# A nanobody against ribosomal protein S7, one side chain at a time

Let's begin with a glutamate. It sits in a loop of our target, 40S ribosomal protein S7 from Laurasiatheria, and in the starting model the nanobody's CDR2 gathers around it. Every structure here is computed, and each effect on binding is a judgement drawn from a predicted interface, never a measurement.

Here is the target: MLLRMEIEVDGGRKAIIIFVPVPQLKSFQKIQVRLVRELEKKFSGKHVVFIAQRKDSAQANSKSRTKNKQKRPRSRTLTAVHDAILEDLVFPSEIVGKRIRVKLDGSRLIKVHLDKAQQNNVEHKVETFSGVYKKLTGKDVNFEFPEFQL

And here is the starting nanobody: QVQLVESGGGSVQAGGSLRLSCAASGTTLSNNRLGWFRQAPGKEREGVAALNPRRGTAYYADSVKGRFTVSLDNAKNTVYLQMNSLKPEDTALYYCAARPYRGLSGSYDEDDIYWGQGTQVTVSA

Predicted complex (target, then binder):
Amino acid sequence: MLLRMEIEVDGGRKAIIIFVPVPQLKSFQKIQVRLVRELEKKFSGKHVVFIAQRKDSAQANSKSRTKNKQKRPRSRTLTAVHDAILEDLVFPSEIVGKRIRVKLDGSRLIKVHLDKAQQNNVEHKVETFSGVYKKLTGKDVNFEFPEFQL
Amino acid sequence: QVQLVESGGGSVQAGGSLRLSCAASGTTLSNNRLGWFRQAPGKEREGVAALNPRRGTAYYADSVKGRFTVSLDNAKNTVYLQMNSLKPEDTALYYCAARPYRGLSGSYDEDDIYWGQGTQVTVSA
Repeated sequence: MLLRMEIEVDGGRKAIIIFVPVPQLKSFQKIQVRLVRELEKKFSGKHVVFIAQRKDSAQANSKSRTKNKQKRPRSRTLTAVHDAILEDLVFPSEIVGKRIRVKLDGSRLIKVHLDKAQQNNVEHKVETFSGVYKKLTGKDVNFEFPEFQL
Repeated sequence: QVQLVESGGGSVQAGGSLRLSCAASGTTLSNNRLGWFRQAPGKEREGVAALNPRRGTAYYADSVKGRFTVSLDNAKNTVYLQMNSLKPEDTALYYCAARPYRGLSGSYDEDDIYWGQGTQVTVSA
């Protein structure tokens, strides 16, 4: 029925990723909080997240023979896919900011600011969110709930 | 050009109520994250209430929770702060703020926040 993946995140917890067709995402989001609660009862000890199934436009573009930076929309399309994954991942919370830090070794850490209004609903899953995002995108991400950040 | 204009401030005795209004032009407030902030003399500006129109959710500073309510009237393009059971410590210059949704690729930028001029609230004992 729906495609799913099980992964292990830091700390030994397992997570189930359910991939939803993009046209159905909004319909799933209407019931997602309840559905996740029921699925987590069924899969005791595992977190469940929903992510829309999207194609990686950057891989399609890797066969382009042009060297012109006018392919920037395709590069931004890959970034847009990764950002969309992040938005799906944290639902019902909402991302209110994103900061990128470059560490001394040249690696990048993304700090994601989440809407404080939903903190109680999602804060227990932030390590799972980080693990899933790392698995799907290779990027490191941390989550914060800043007060009154617009 | 975006403009936010606050009104409804004034003097009131403790226990009283006031409703602040923030009328917007040049932007549709339902496409913005909205907030009320205040600054008392000699203190840093602090958040009071925030409203996320996309989710229909609000949150409040602990010091005002249960007493203040933020709401949006889409038809009037105006955000309100209803302040009940006012205390002398609520005395401050109150600002509304709006930040347009830009998606994640736009990133956070403080220059994207629109501020009103402020309206004074004075609560006497």

Numbering runs sequentially along each chain, without an antibody scheme. Our glutamate is the target's E94, met by the binder's N52, R54 and R55. Nearby, the binder's R33 pairs with the target's D115. The target's hydrophobic F148 and L150 rest against the nanobody, while CDR3 reaches a helix carrying the target's D83 and E87. Each mutant makes one substitution in the best design so far and is compared with it.

## CDR3 and the target's strand

We start with Y108H, which is predicted to be harmless but no help. The binder's tyrosine only grazes the target from V96 to R99. Histidine packs against the target's V96, G97 and Q149, and hydrogen-bonds to its V96 backbone, R99 and Q149. These extra contacts bring no evident gain, and we keep tyrosine.

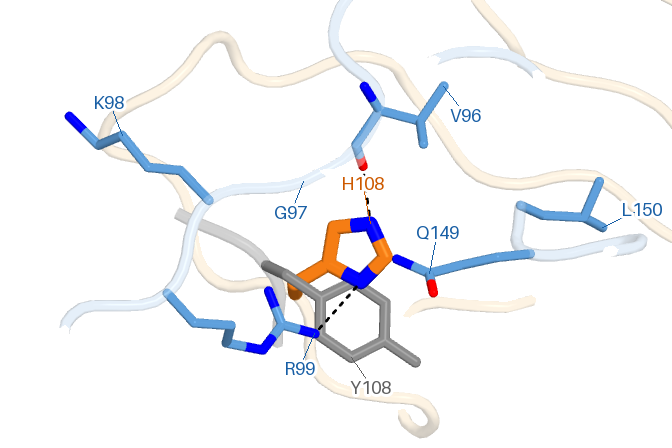
Y108H beside the target's V96, G97 and Q149, with the old side chain gray, the new one orange and target residues blue. Here and below, any dashes link polar atoms that lie close in one sampled model; only those that persist from model to model count as bonds in the text.

## CDR2 and the glutamate loop

R55N is predicted to impair binding severely. The binder's arginine lies against the target's F91 and forms a salt bridge with E94. Asparagine is shorter and neutral, and the mutant has no reliable placement on the target. Reach, charge or both probably matter, so arginine stays.

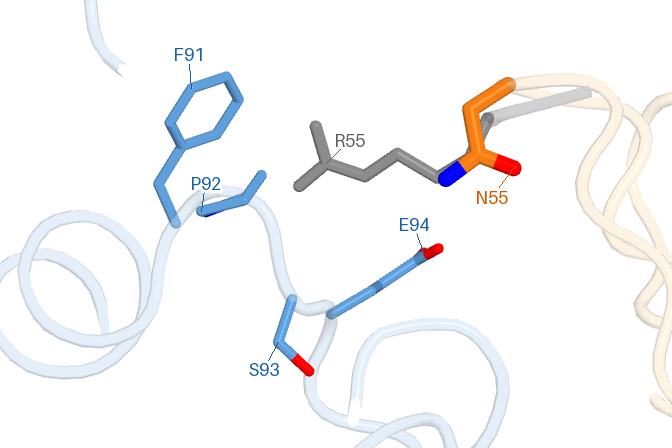
R55N laid onto the earlier pose, near the target's F91 and E94.

## The base of CDR3

A97L is predicted to destabilize the complex greatly. The binder's alanine just brushes the target's L150. You might expect leucine to make a good hydrophobic partner, but no convincing complex emerges. There may be too little room, and we retain alanine.

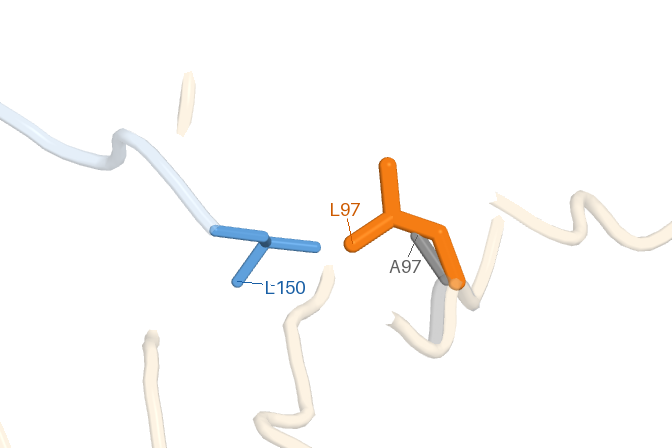
A97L laid onto the earlier pose, beside the target's L150.

## Position 57 of CDR2

T57S is predicted to improve binding. Threonine and serine both skim the target's D115, A117 and Q118, so the contacts don't explain the gain. Shedding a methyl group might ease a tight fit. We carry S57 forward.

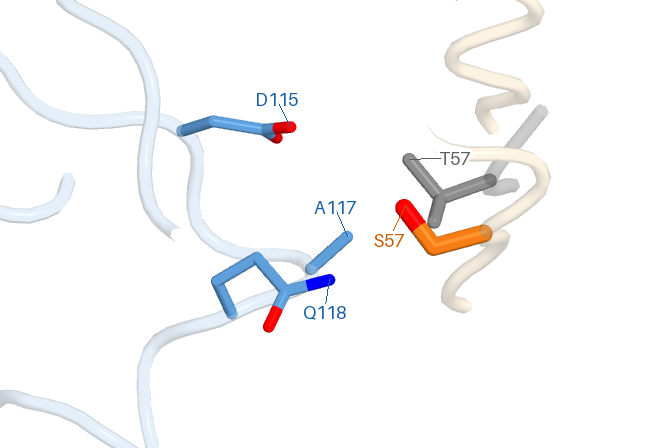
T57S near the target's D115, A117 and Q118.

At the same position, S57K is predicted to be very harmful. Lysine could in principle pair with the target's D115, yet serine's light contact gives way to a complex too uncertain to interpret. Perhaps the long side chain cannot be accommodated. Serine stays.

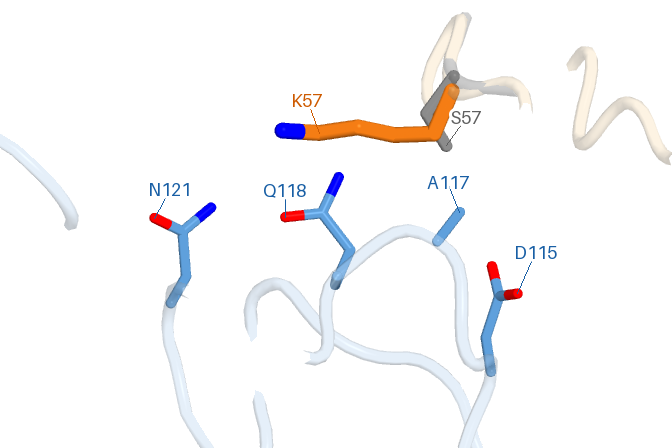
S57K laid onto the earlier pose, near the target's D115, A117, Q118 and N121.

## CDR3 beside the helix

With G103A, predicted binding is essentially unchanged. The binder's glycine has a glancing contact with the target's E87, and alanine has no consistent partner. This position seems to contribute little directly, and we keep glycine.

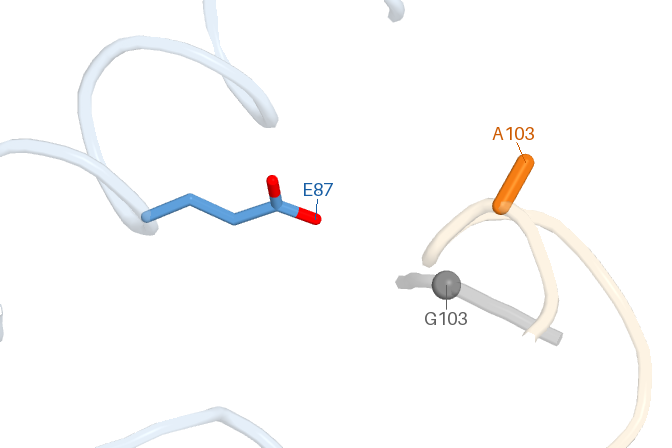
G103A near the target's E87.

## CDR2 along the target's D115 loop

A58M is predicted to impair binding sharply. The binder's alanine sits at the edge of the target's A117, and with methionine the nanobody finds no dependable pose. The added bulk may disturb this stretch of CDR2, so alanine remains.

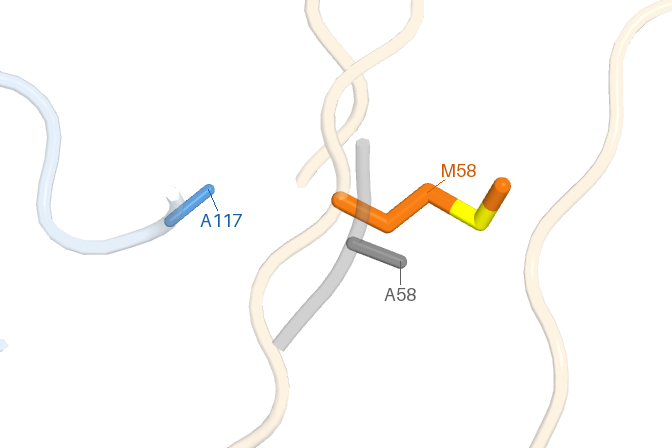
A58M beside the target's A117.

Back at position 57, S57N is predicted to destabilize the complex. Asparagine packs against the target's A117 more fully than serine does, but the binder's N52 loses its hydrogen bond to the target's D115. The larger residue may shift its neighbours, and we leave it behind.

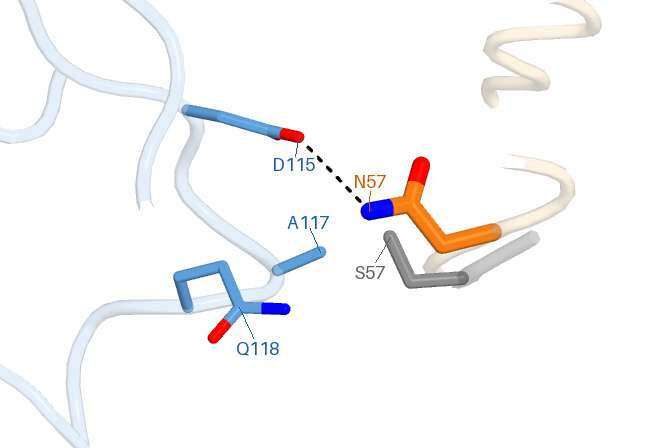
S57N among the target's D115, A117 and Q118.

S57H is predicted to be harmful too. Histidine goes well beyond serine's light touch, hydrogen-bonding to the target's D115 and Q118 and packing against A117 and Q118. Again the binder's N52 lets go of D115. Every larger residue tried here fares worse than serine, which suggests that size matters more than added contacts. We keep S57.

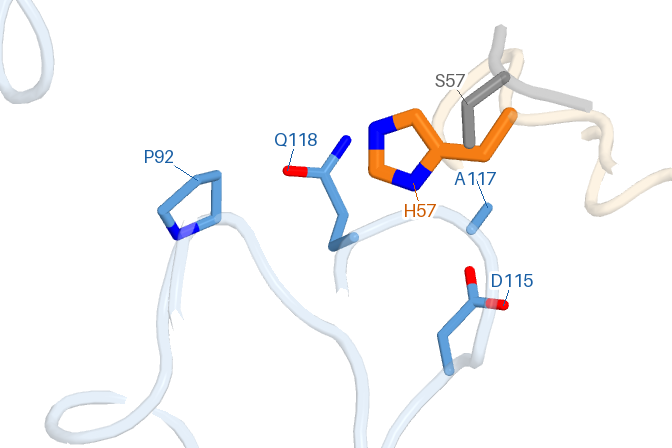
S57H among the target's P92, D115, A117 and Q118.

For Y59R, the prediction is a major loss of binding. The binder's tyrosine packs against the target's K116, A117 and F148 and hydrogen-bonds to the F148 backbone. Arginine replaces that ring with a flexible, charged chain, and no trustworthy pose results. Tyrosine stays.

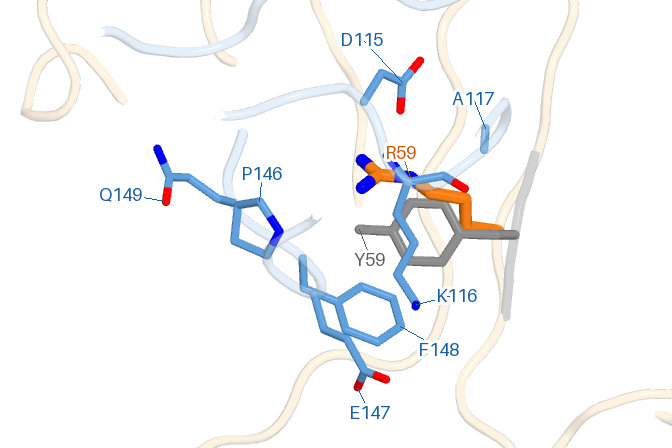
Y59R laid onto the earlier pose, near the target's K116, A117 and F148.

Y59M is also predicted to be very harmful. Methionine is hydrophobic and uncharged, but it too leaves the complex unresolved. Taken together, these mutants suggest that the surface around the target's F148 suits tyrosine's flat ring, perhaps with its hydroxyl. We hold on to Y59.

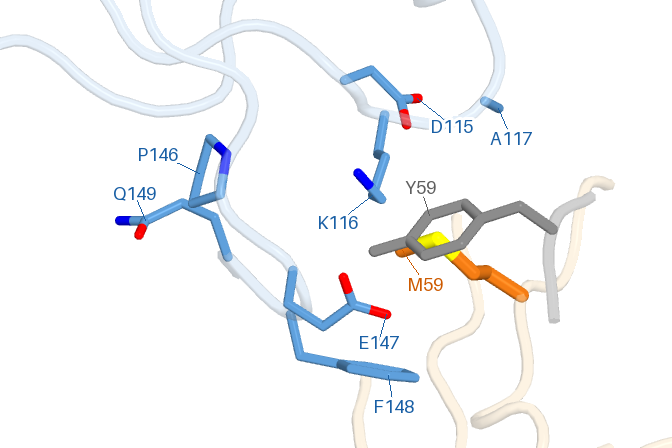
Y59M near the target's K116, A117 and F148.

## Position 54 and the glutamate

R54L is predicted to destabilize the complex severely. The binder's arginine rests on the target's E94 and forms a salt bridge with it. Leucine offers a carboxylate neither charge nor hydrogen bonds, which may be why no clear binding mode appears. Arginine is retained.

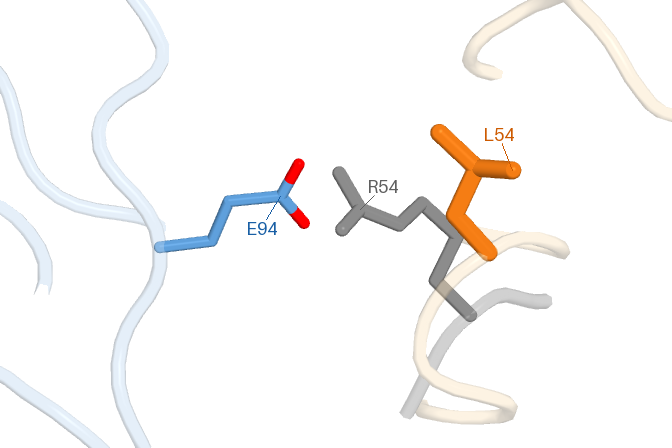
R54L beside the target's E94.

## CDR3 and the target's tail

I113F is predicted to stabilize the complex. The binder's isoleucine hardly reaches the target's L150, whereas phenylalanine packs against both Q149 and L150. The binder's R99 also gains hydrogen bonds to the target's backbone at V96 and Q149. The ring plausibly fills spare room and steadies the tail. F113 joins S57 in the best design so far.

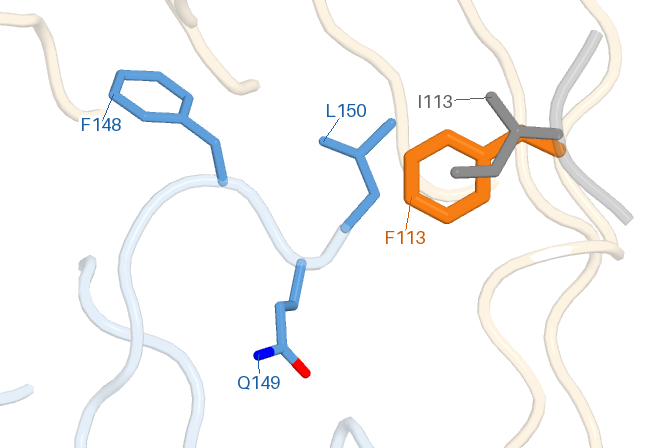
I113F beside the target's F148, Q149 and L150.

## CDR2 around the glutamate

R54F is predicted to impair binding greatly. Phenylalanine is large but, like leucine, cannot replace arginine's salt bridge to the target's E94, and the pose is again uncertain. Hydrophobic bulk seems a poor stand-in for positive charge here, so R54 stays.

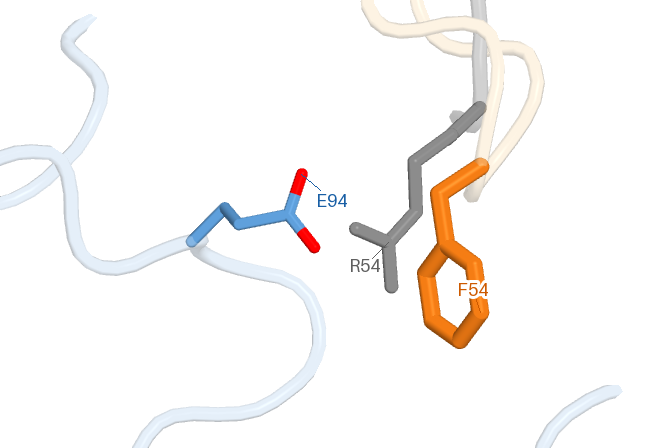
R54F beside the target's E94.

N52S is predicted to improve binding greatly. The binder's asparagine hydrogen-bonds to the target's E94 and D115, while serine keeps only the link to E94. Elsewhere, the binder's R33 gains a hydrogen bond to the target's Q149 backbone. Meanwhile the binder's R55 loses its salt bridge, and its Y59 and R99 lose hydrogen bonds to the target's backbone at F148 and V96, respectively.

These contacts don't readily explain so large a gain, though a smaller residue may let the interface settle more comfortably. We carry S52 forward.

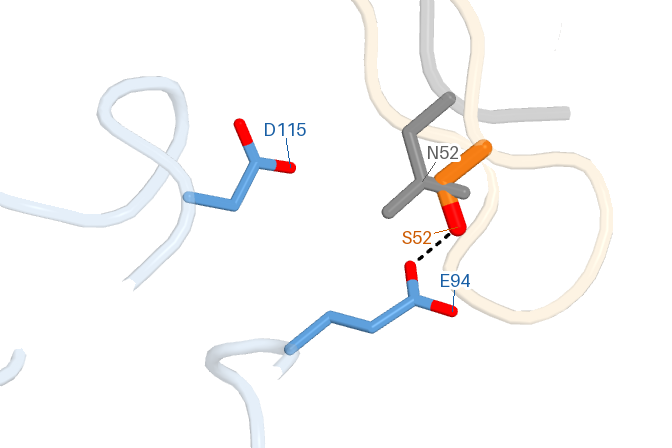
N52S beside the target's E94 and D115.

## CDR3 and CDR1 at the target's strand

Y108Q is predicted to be harmful. By now the binder's tyrosine packs against the target's V96 and G97, and glutamine makes no lasting contact. The binder's R54 gains a salt bridge to the target's E87, and its R99 regains the V96 backbone. However, its R33 loses the target's Q149 backbone, and its L104 comes off K98. Since histidine was tolerated earlier, a ring may be what suits this position. We keep tyrosine.

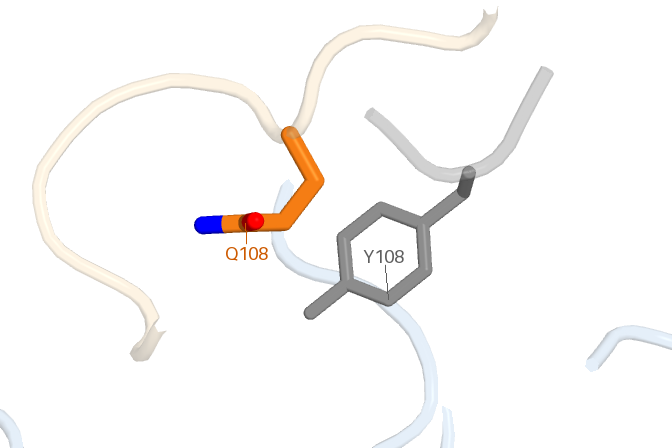
Y108Q, with the old binder laid onto the new pose and no target residue close enough to draw.

R33M is predicted to destabilize the complex drastically. This CDR1 arginine forms salt bridges with the target's E94 and D115, packs against E94, V96 and L150, and hydrogen-bonds to the Q149 backbone. Methionine mimics only the greasy stem, and no credible pose remains. The charged tip probably ties these parts of the site together, so R33 stays.

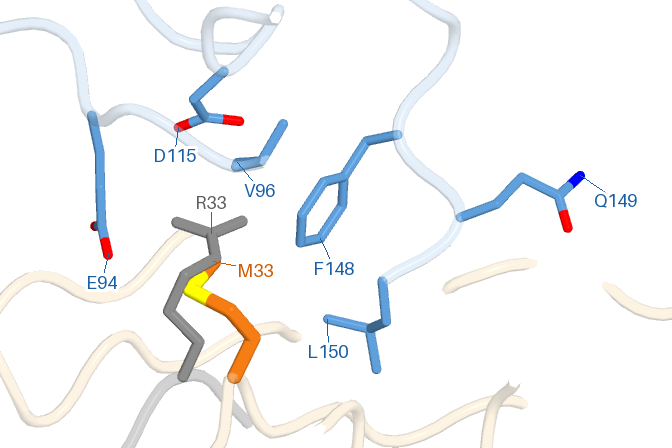
R33M among the target's E94, V96, D115, Q149 and L150.

## What this target wants

The best design overall combines N52S, T57S and I113F. Its interface is modelled with confidence, and it is predicted to bind far better than the start.

Here is its sequence: QVQLVESGGGSVQAGGSLRLSCAASGTTLSNNRLGWFRQAPGKEREGVAALSPRRGSAYYADSVKGRFTVSLDNAKNTVYLQMNSLKPEDTALYYCAARPYRGLSGSYDEDDFYWGQGTQVTVSA

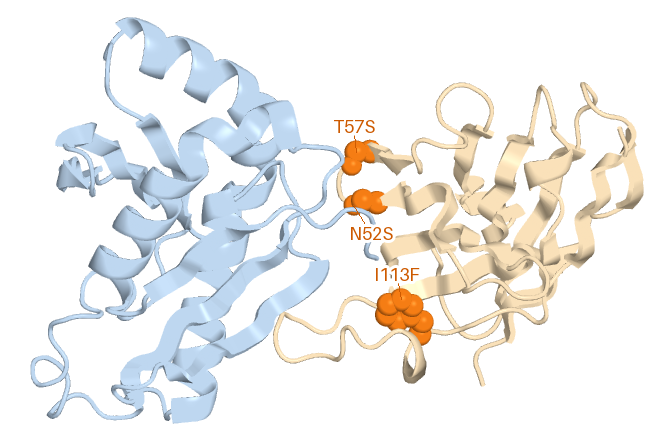
The final complex, with the target pale blue, the binder pale orange and side chains that differ from the start as orange spheres.

The predictions favor positive charge facing the target's E94 and D115, supplied by the binder's R33 and R54. They also favor arginine at binder position 55, which ends up packing along the target's F91, P92 and E94 and hydrogen-bonding to the P92 backbone.

Against the target's tail they favor aromatic side chains, with the binder's Y59 on F148 and its F113 on L150. A ring also seems preferred at binder position 108, over the target's V96 and G97. The binder's F37, A50 and R99 pack against the tail too, and its Y101 and L104 meet the helix, but these go untested.

Between those anchors, the predictions favor small residues in the binder: serine at 52 and 57, and alanine at 58 and 97. They argue against adding bulk there, neutralizing the arginines at 33, 54 and 55, or trading Y59 for a flexible chain. And as position 57 shows, more contacts need not mean better predicted binding.